Target, the ribosomal processing cysteine protease Prp from an unclassified Candidatus Arthromitus: MINVELIYNEDKLFGFKVYGHSGYDVSGRDIVCAAVSSVTQSVIVGLDKVICNKFYLRIDNKKPLIHVDVSNYNEEDMEKAQILLQTFKYTLKELVDEYKDYVKIEMKEDKKDEI

Starting design, a 73-residue minibinder: SNTITLDDMKEMGREAFAKDPDSLADFLKVFAKNFGIDPDLSDEEIYAEIDASGYDYIFWVLYRIGRLDALEN

Backbone model:
């Protein structure tokens, strides 16, 4: 199963973590994997090429996991990023509805302001 | 370090696509080296390792971003 964690605080999305494996088909034929990777790549390209390339992106090559975070964006860039991240959320919800055994979404509150 | 940054992803693309910007086979070998898969395996064997290790999603994201960056340079 591909796991998507959407990271939010109040009413704003700050990023996401994507990890796991769909198990729908083999690599190169897995239409679920292809759909999720295409949508995720679209968001990363939008952040990098269209908004501001100074965002957090890390891939852990042993878990494996992709982590994106835009918390360091200024207010103007943050508002632009909401368009991409909200689109990401709703697009992935449709994939979850169609491929329930292969993709899962979970909302995770960012608690960095708590000590 | 076992983490790959956005700059690392772009560098993987520049390495893989230096001679042929459409070579999935060249990217597959660059990916294999960075993810601890024997790059001298056949393409089918490397794909099997990607599937068995759960790298399939990450492979395609890295391929597409790396290729896009290489085409711009």
């Amino acid at each position: 199963m591909i796991n998507v964690e959407l990271i939010y605080n109040e009413d704003k999305l700050f990023g996401f973590k994507v990890y796991g494996h769909s198990g729908y088909d083999v690599s190169g034929r897995d239409i679920v994997c292809a759909a999720v990777s295409s949508v995720t790549q679209s968001v990363i390209v939008g952040l990098d090429k269209v908004i501001c390339n100074k965002f957090y992106l890390r891939i852990d090559n042993k878990k494996p996991l992709i982590h994106v975070d835009v918390s360091n964006y200024n207010e103007e860039d943050m508002e632009k990023a909401q368009i991409l991240l909200q689109t990401f959320k709703y697009t992935l919800k449709e994939l979850v509805d169609e491929y329930k055994d292969y993709v899962k979404i979970e909302m995770k509150e960012d608690k960095k302001d708590e000590i | 370090s076992n983490t790959i940054t956005l700059d690392d992803m772009k560098e993987m693309g520049r390495e893989a696509f230096a001679k042929d910007p459409d070579s999935l086979a060249d990217f597959l070998k660059v990916f294999a080296k960075n993810f601890g898969i024997d790059p001298d395996l056949s393409d089918e064997e490397i794909y099997a390792e990607i599937d068995a290790s759960g790298y399939d999603y990450i492979f395609w994201v890295l391929y597409r971003i790396g290729r896009l960056d290489a085409l711009e340079n």

The site combined a helical face of the target, from Cys33 to Lys49, with strand residues including Val18, Ile59 and Ile66 and a loop from Asn61 to Pro64. The binder laid its fourth helix across this surface, while its N-terminal segment formed backbone hydrogen bonds with the target's Ile59 and Asn61.

All structures and outcomes were computed rather than measured, with each effect judged by comparing predicted interfaces. Every step edited the best design so far, called the parent sequence.

The first step put phenylalanine in place of the binder's Met9, which lay against the target's Leu57 and Ile59, and arginine in place of Asp56, which hydrogen-bonded to the target's Ser27 and sat near the like charge of Asp30. Predicted affinity fell. Arg56 formed a salt bridge with Asp30 and a hydrogen bond to the target's Asp25 backbone, but Phe9 found no steady contact. The lost hydrophobic packing may have outweighed the polar gains.

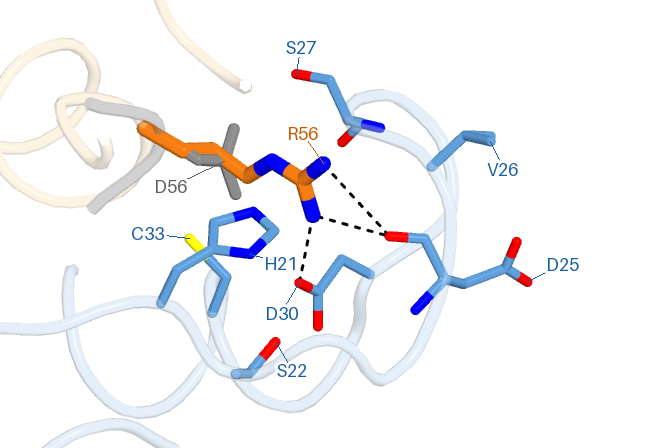
Arginine in place of Asp56 near the target's Asp25, Ser27, Asp30 and Cys33, with the old side chain gray, the new one orange and target residues blue. These views use one predicted model apiece and draw its polar contacts as dashes; a bond that most other predictions lack is treated as absent in the text.

Next came phenylalanine in place of the binder's Tyr55, which rested on the target's Pro64 and hydrogen-bonded to the Asn61 backbone. The prediction was essentially unchanged, and the parent sequence stayed. Phe55 touched both residues without the hydrogen bond, suggesting that the hydroxyl was dispensable.

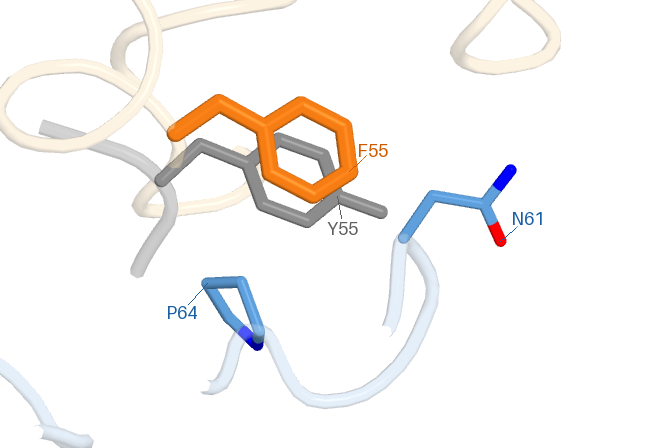
Phenylalanine in place of Tyr55, beside the target's Asn61 and Pro64.

Lysine in place of Arg64 was then paired with isoleucine in place of Leu68. On the target helix, the arginine had hydrogen-bonded to Ser37 and touched Ser38 and Gln41, while the leucine met Val45. The variant came out far behind in the prediction, with no reliable binding arrangement. Lysine offers fewer hydrogen-bond donors than arginine, and β-branched isoleucine suits a helix less well than leucine; either could have mattered.

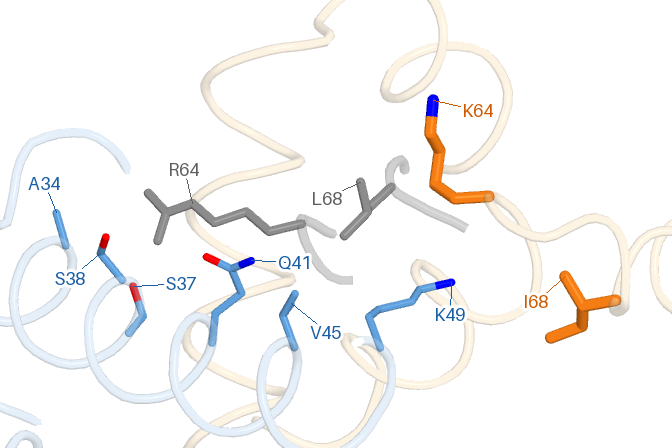
Lysine in place of Arg64 and isoleucine in place of Leu68, overlaid on the parent pose by the target's Ser37, Ser38, Gln41 and Val45.

Asparagine in place of Asp40 altered a binder loop residue with no steady target contact. Predicted affinity held level, and the edit was not kept. Asn40 also stayed clear of the target, so the charge here probably mattered little.

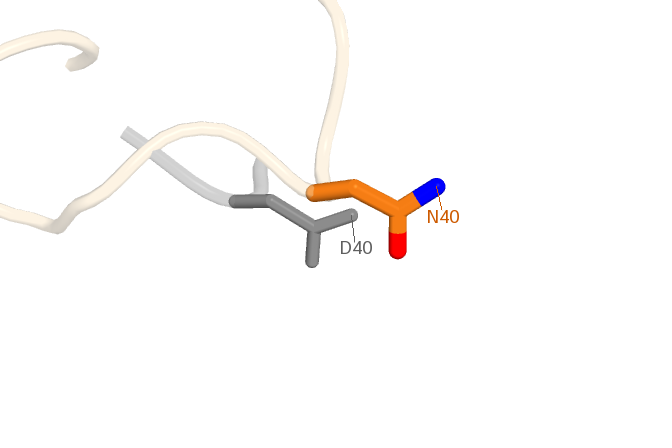
Asparagine in place of Asp40, with no target residue close enough to draw.

The following step combined isoleucine in place of Met9, the binder's contact with the target's Leu57 and Ile59, and histidine in place of Phe35, which leaned on the target's Asn61. The modelled interface deteriorated severely, and the binder could no longer be placed with confidence. A shorter, branched side chain and a more polar ring might each have disturbed the packing.

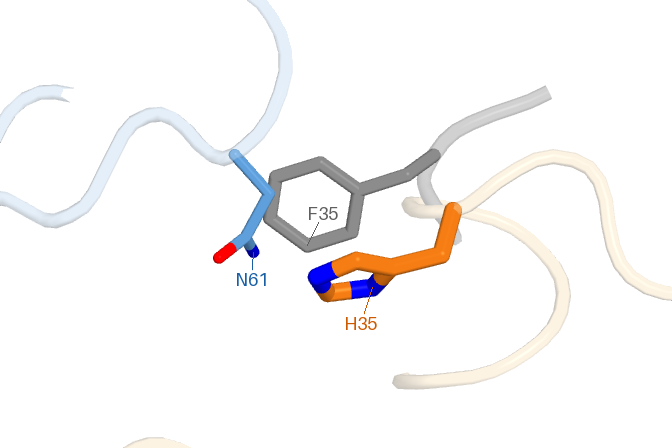
Histidine in place of Phe35, near the target's Asn61.

Phenylalanine in place of Tyr55, the binder residue at the target's Asn61 and Pro64, was tried again, now with tryptophan in place of Tyr57, which touched the target's Val18 and Ile66. Predicted affinity rose sharply, and both edits entered the parent sequence. Trp57 kept those contacts, reached the target's Tyr19, Cys33 and Pro64, and hydrogen-bonded to the Gly20 backbone, while its own backbone bonded to Ser37. Phe55 lay along the target loop from Asn61 to Pro64. Since phenylalanine alone had been neutral, tryptophan probably supplied most of the gain, its indole filling more of a largely nonpolar pocket and offering an NH to the backbone there.

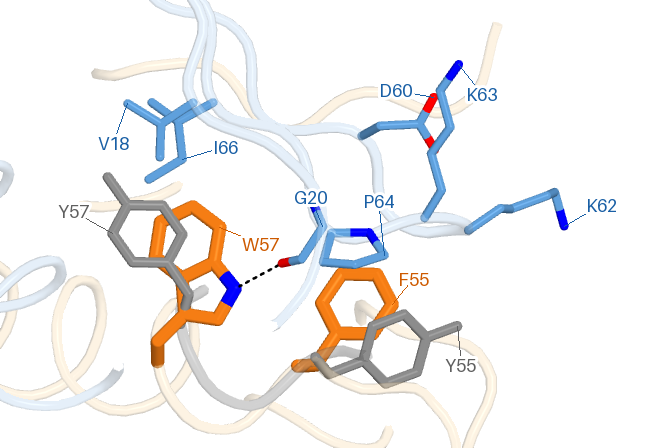
Tryptophan in place of Tyr57 and phenylalanine in place of Tyr55, among the target's Val18, Gly20, Lys62, Lys63, Pro64 and Ile66.

Leucine in place of the binder's new Phe55 removed the ring that spanned the target's Asn61, Lys62, Lys63 and Pro64. The predicted effect was strongly negative. Leu55 retained only Pro64, which suggested that hydrophobicity could not substitute for a broad, flat face against this loop.

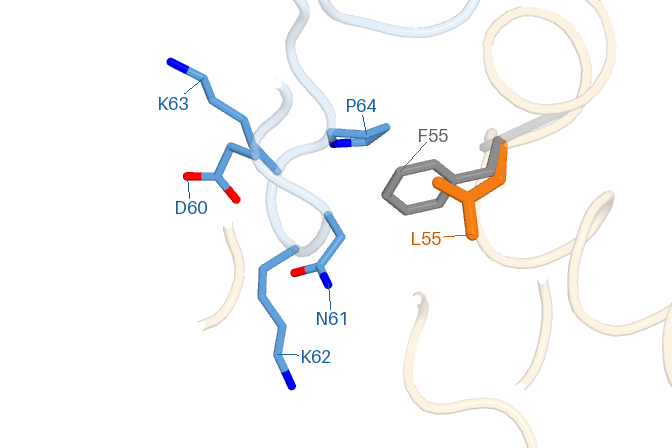
Leucine in place of Phe55, beside target residues Asp60 to Pro64.

Glutamate in place of Met9 changed the side chain that the binder set against the target's Leu57 and Ile59. Predicted affinity fell steeply, and no dependable model of the complex emerged. Burying a carboxylate against these nonpolar residues would be costly, and it might also have unsettled the binder's fold.

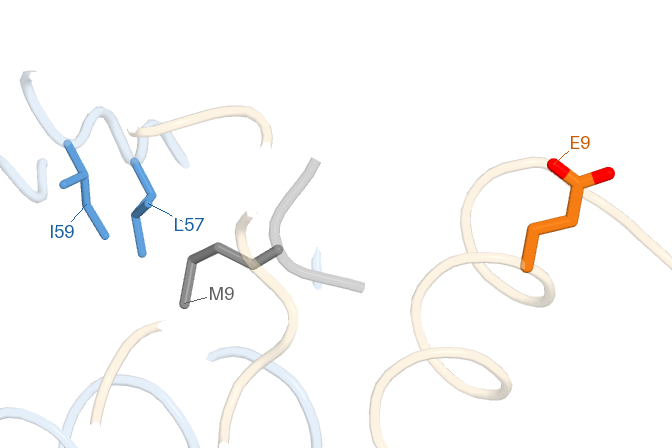
Glutamate in place of Met9, overlaid on the parent pose by the target's Leu57 and Ile59.

Tryptophan in place of the binder's Phe55 presented a larger ring to the target's Asn61–Pro64 loop. This variant came out behind in the prediction. Trp55 touched the same residues as phenylalanine, so the contacts did not explain the loss. It fared better than leucine, consistent with a preference for an aromatic ring of moderate size.

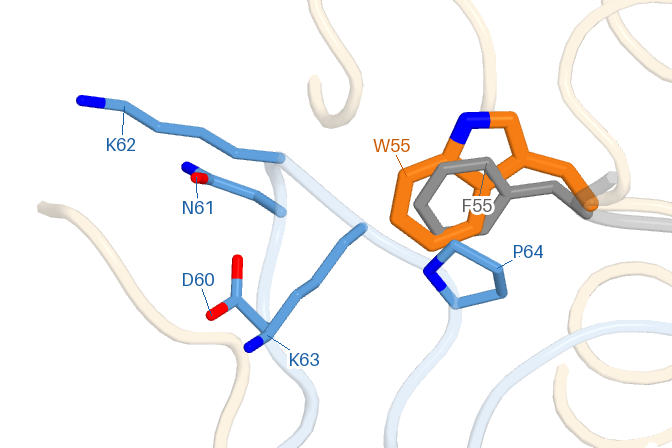
Tryptophan in place of Phe55, beside target residues Asp60 to Pro64.

Another step joined histidine in place of Asn34, whose backbone hydrogen-bonded to the target's Asn61, with valine in place of Gly54, a loop residue that only grazed the target's Gly20, His21 and Pro64. The modelled interface deteriorated greatly. His34 had no steady contact, Val54 merely brushed Asn61 and Pro64, and the binder's Phe55 gained the target's His21 but lost Asn61. Valine may have strained a turn suited to glycine, though the missing hydrogen bond could equally have been responsible.

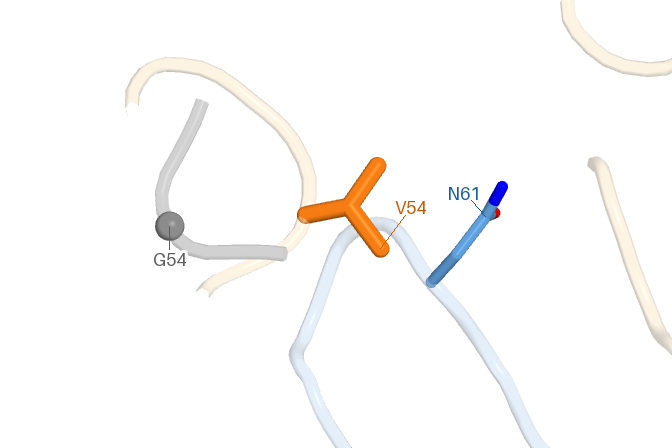
Valine in place of Gly54 near the target's Asn61, with the parent binder overlaid on the variant's pose.

Lysine in place of the binder's Ile58 changed a side chain nestled among the target's Ile59, Pro64, Leu65 and Ile66. The predicted effect was negative and large, leaving no credible pose. That hydrophobic cluster probably offered nothing to compensate for burying a charge.

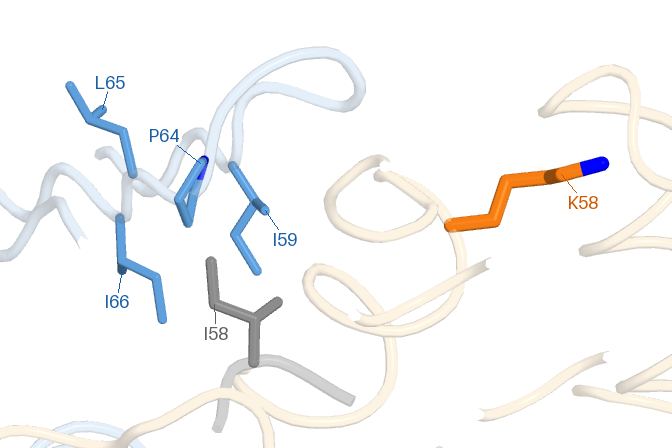
Lysine in place of Ile58, overlaid on the parent pose among the target's Ile59, Pro64, Leu65 and Ile66.

Lysine was also tried in place of the binder's Ser53, which had only glancing contact with the target's Pro64. Predicted affinity hardly moved, and the parent sequence was retained. Lys53 remained peripheral, presumably leaving its charge in solvent. The binder's Phe55 lost touch with the target's Lys62 and Lys63, so those particular contacts appeared not to be essential.

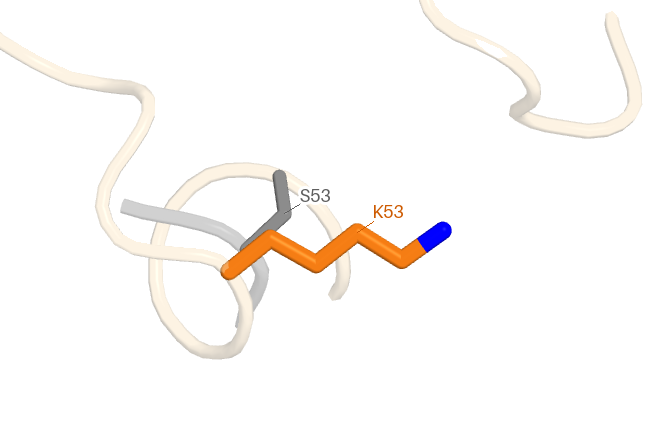
Lysine in place of Ser53, with no target residue near enough to be shown.

At the binder's N-terminal end, histidine in place of Asn2 accompanied tryptophan in place of Leu6. The asparagine had paired its backbone with the target's Asn61, and the leucine lay against the target's Asp48 and Phe55. The pair came out far behind in the prediction. His2 preserved the pairing, while Trp6 added contact with the target's Ile44 and hydrogen bonds to Asp48 and the Leu57 backbone. The binder's Met9, however, lost Leu57. The bulky indole may have displaced it, though the histidine's share was unknown.

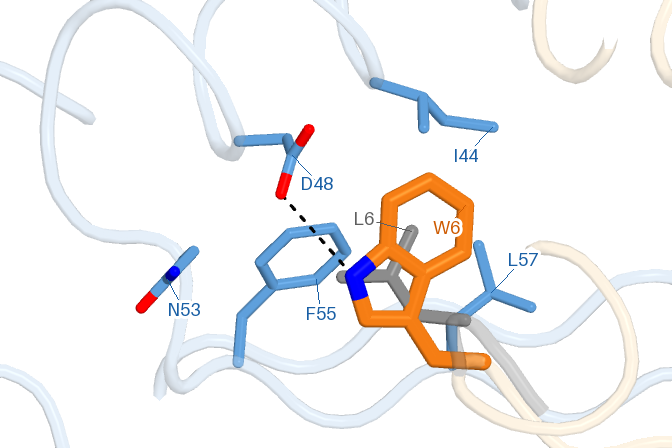
Tryptophan in place of Leu6, among the target's Ile44, Asp48, Asn53, Phe55 and Leu57.

Alanine in place of the binder's Phe55 left a methyl group where the ring had covered the target's Asn61–Pro64 loop. Predicted affinity fell a long way. Ala55 scarcely reached Pro64, and Trp57 lost its backbone hydrogen bond to the target's Ser37. The ring may therefore have helped seat the start of the fourth helix.

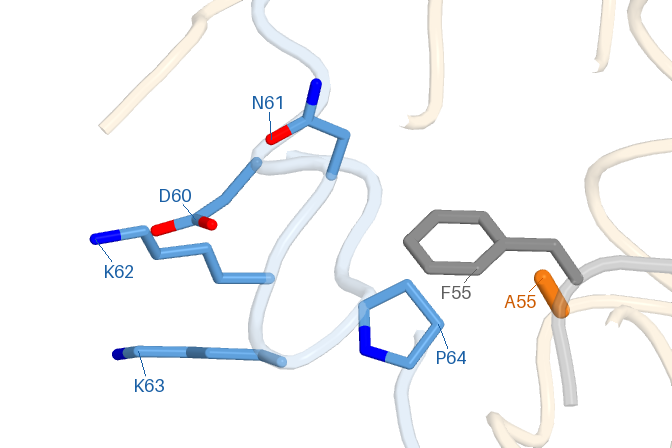
Alanine in place of Phe55, beside target residues Asp60 to Pro64.

Alanine in place of Gly54, at the fringe of the target's Gly20, His21 and Pro64, was tested with asparagine in place of Asp56, which touched the target's Ser27. The predicted effect was negative. Ala54 settled against His21, but Asn56 drew back from Ser27 and the binder's Ile65 exchanged the target's Gln41 for Val45. A side chain at position 54 may again have shifted the helix, although neither edit was isolated.

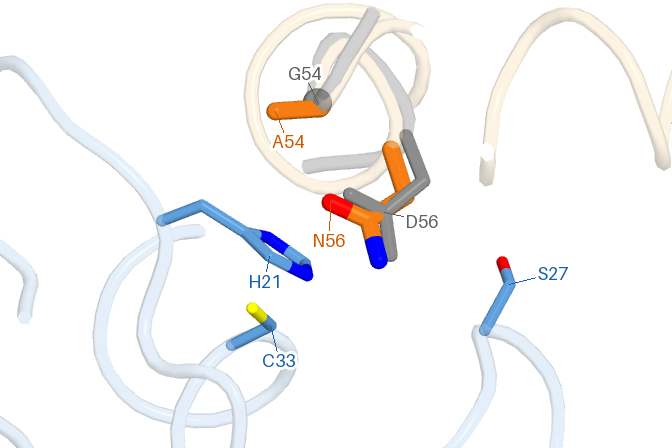
Alanine in place of Gly54 and asparagine in place of Asp56, near the target's His21, Ser27 and Cys33.

Tyrosine in place of Phe35 then came with isoleucine in place of Ser53. The phenylalanine had contacted the target's Ile59 and Asn61, and the serine just skimmed Pro64. The modelled interface deteriorated drastically, giving no trustworthy placement. A buried hydroxyl at position 35 was one plausible cause, and a β-branched residue at the end of the binder's third helix another.

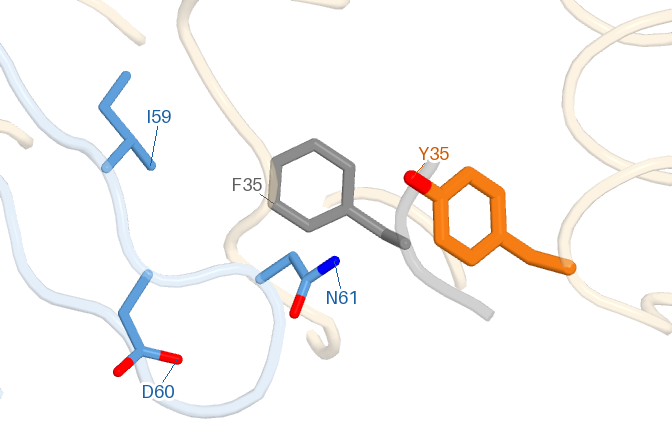
Tyrosine in place of Phe35, overlaid on the parent pose by the target's Ile59, Asp60 and Asn61.

Methionine in place of the binder's Asp56 changed the residue resting on the target's Ser27. The modelled interface improved, and the edit joined the parent sequence. Met56 still touched Ser27, and the binder's Ile65 gained the target's Val45, changes too small to explain much. A flexible, nonpolar side chain may have been easier to shield from water here, and it removed a negative charge that had started out near the target's Asp30. Asparagine and arginine had removed that charge too, but only alongside other edits.

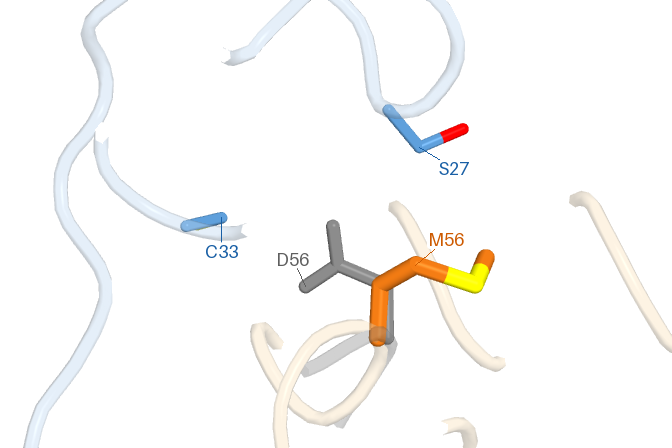
Methionine in place of Asp56, near the target's Ser27 and Cys33.

Isoleucine in place of the binder's Phe55, the ring on the target's Asn61–Pro64 loop, was combined with lysine in place of Arg64, which hydrogen-bonded to the target's Ser37 and touched Gln41. Predicted affinity fell heavily. Ile55 held only Pro64, much as leucine had, and Lys64 kept Gln41 but lost the hydrogen bond. Both losses may have contributed.

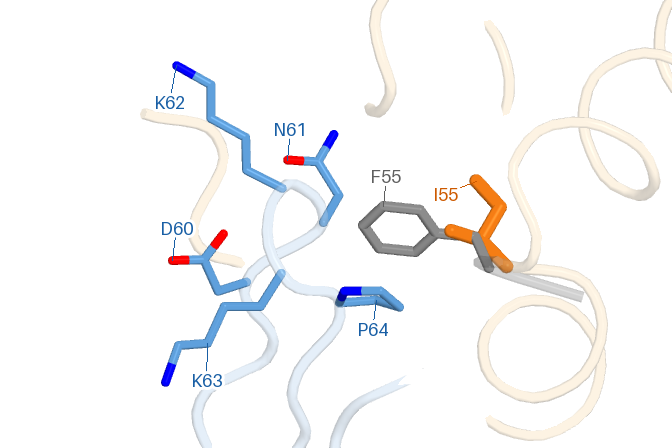
Isoleucine in place of Phe55, beside target residues Asp60 to Pro64.

The best design carried phenylalanine in place of Tyr55, methionine in place of Asp56 and tryptophan in place of Tyr57. It came out far ahead of the starting design in the prediction, with a confidently modelled interface.

Its sequence was: SNTITLDDMKEMGREAFAKDPDSLADFLKVFAKNFGIDPDLSDEEIYAEIDASGFMWIFWVLYRIGRLDALEN

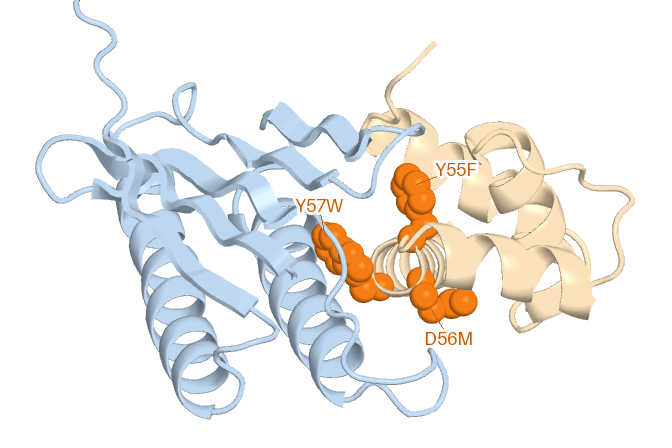
The final complex, with the target pale blue, the binder pale orange and the side chains that differ from the start as orange spheres.

For this target, the predictions favored an interface centered on the start of the binder's fourth helix. They preferred tryptophan at position 57, against the target's Val18, Cys33 and Ile66 and bonded to the Gly20 backbone; a six-membered aromatic ring at 55, along the Asn61–Pro64 loop; methionine over aspartate at 56, by Ser27; and hydrophobic isoleucine at 58, against Ile59 and Ile66. The binder's Met9 supplied further nonpolar contact with the target's Leu57 and Ile59.

Evidence from paired edits, necessarily weaker, favored keeping the binder's Leu6, Phe35, Gly54 and Arg64. The N-terminal backbone pairing and the salt bridges to the target's Asp48 and Lys49 remained in the best design but were never tested directly. The predictions argued against charges at binder positions 9 and 58, against aliphatic or oversized side chains at 55, and against assuming that more contacts make a better interface.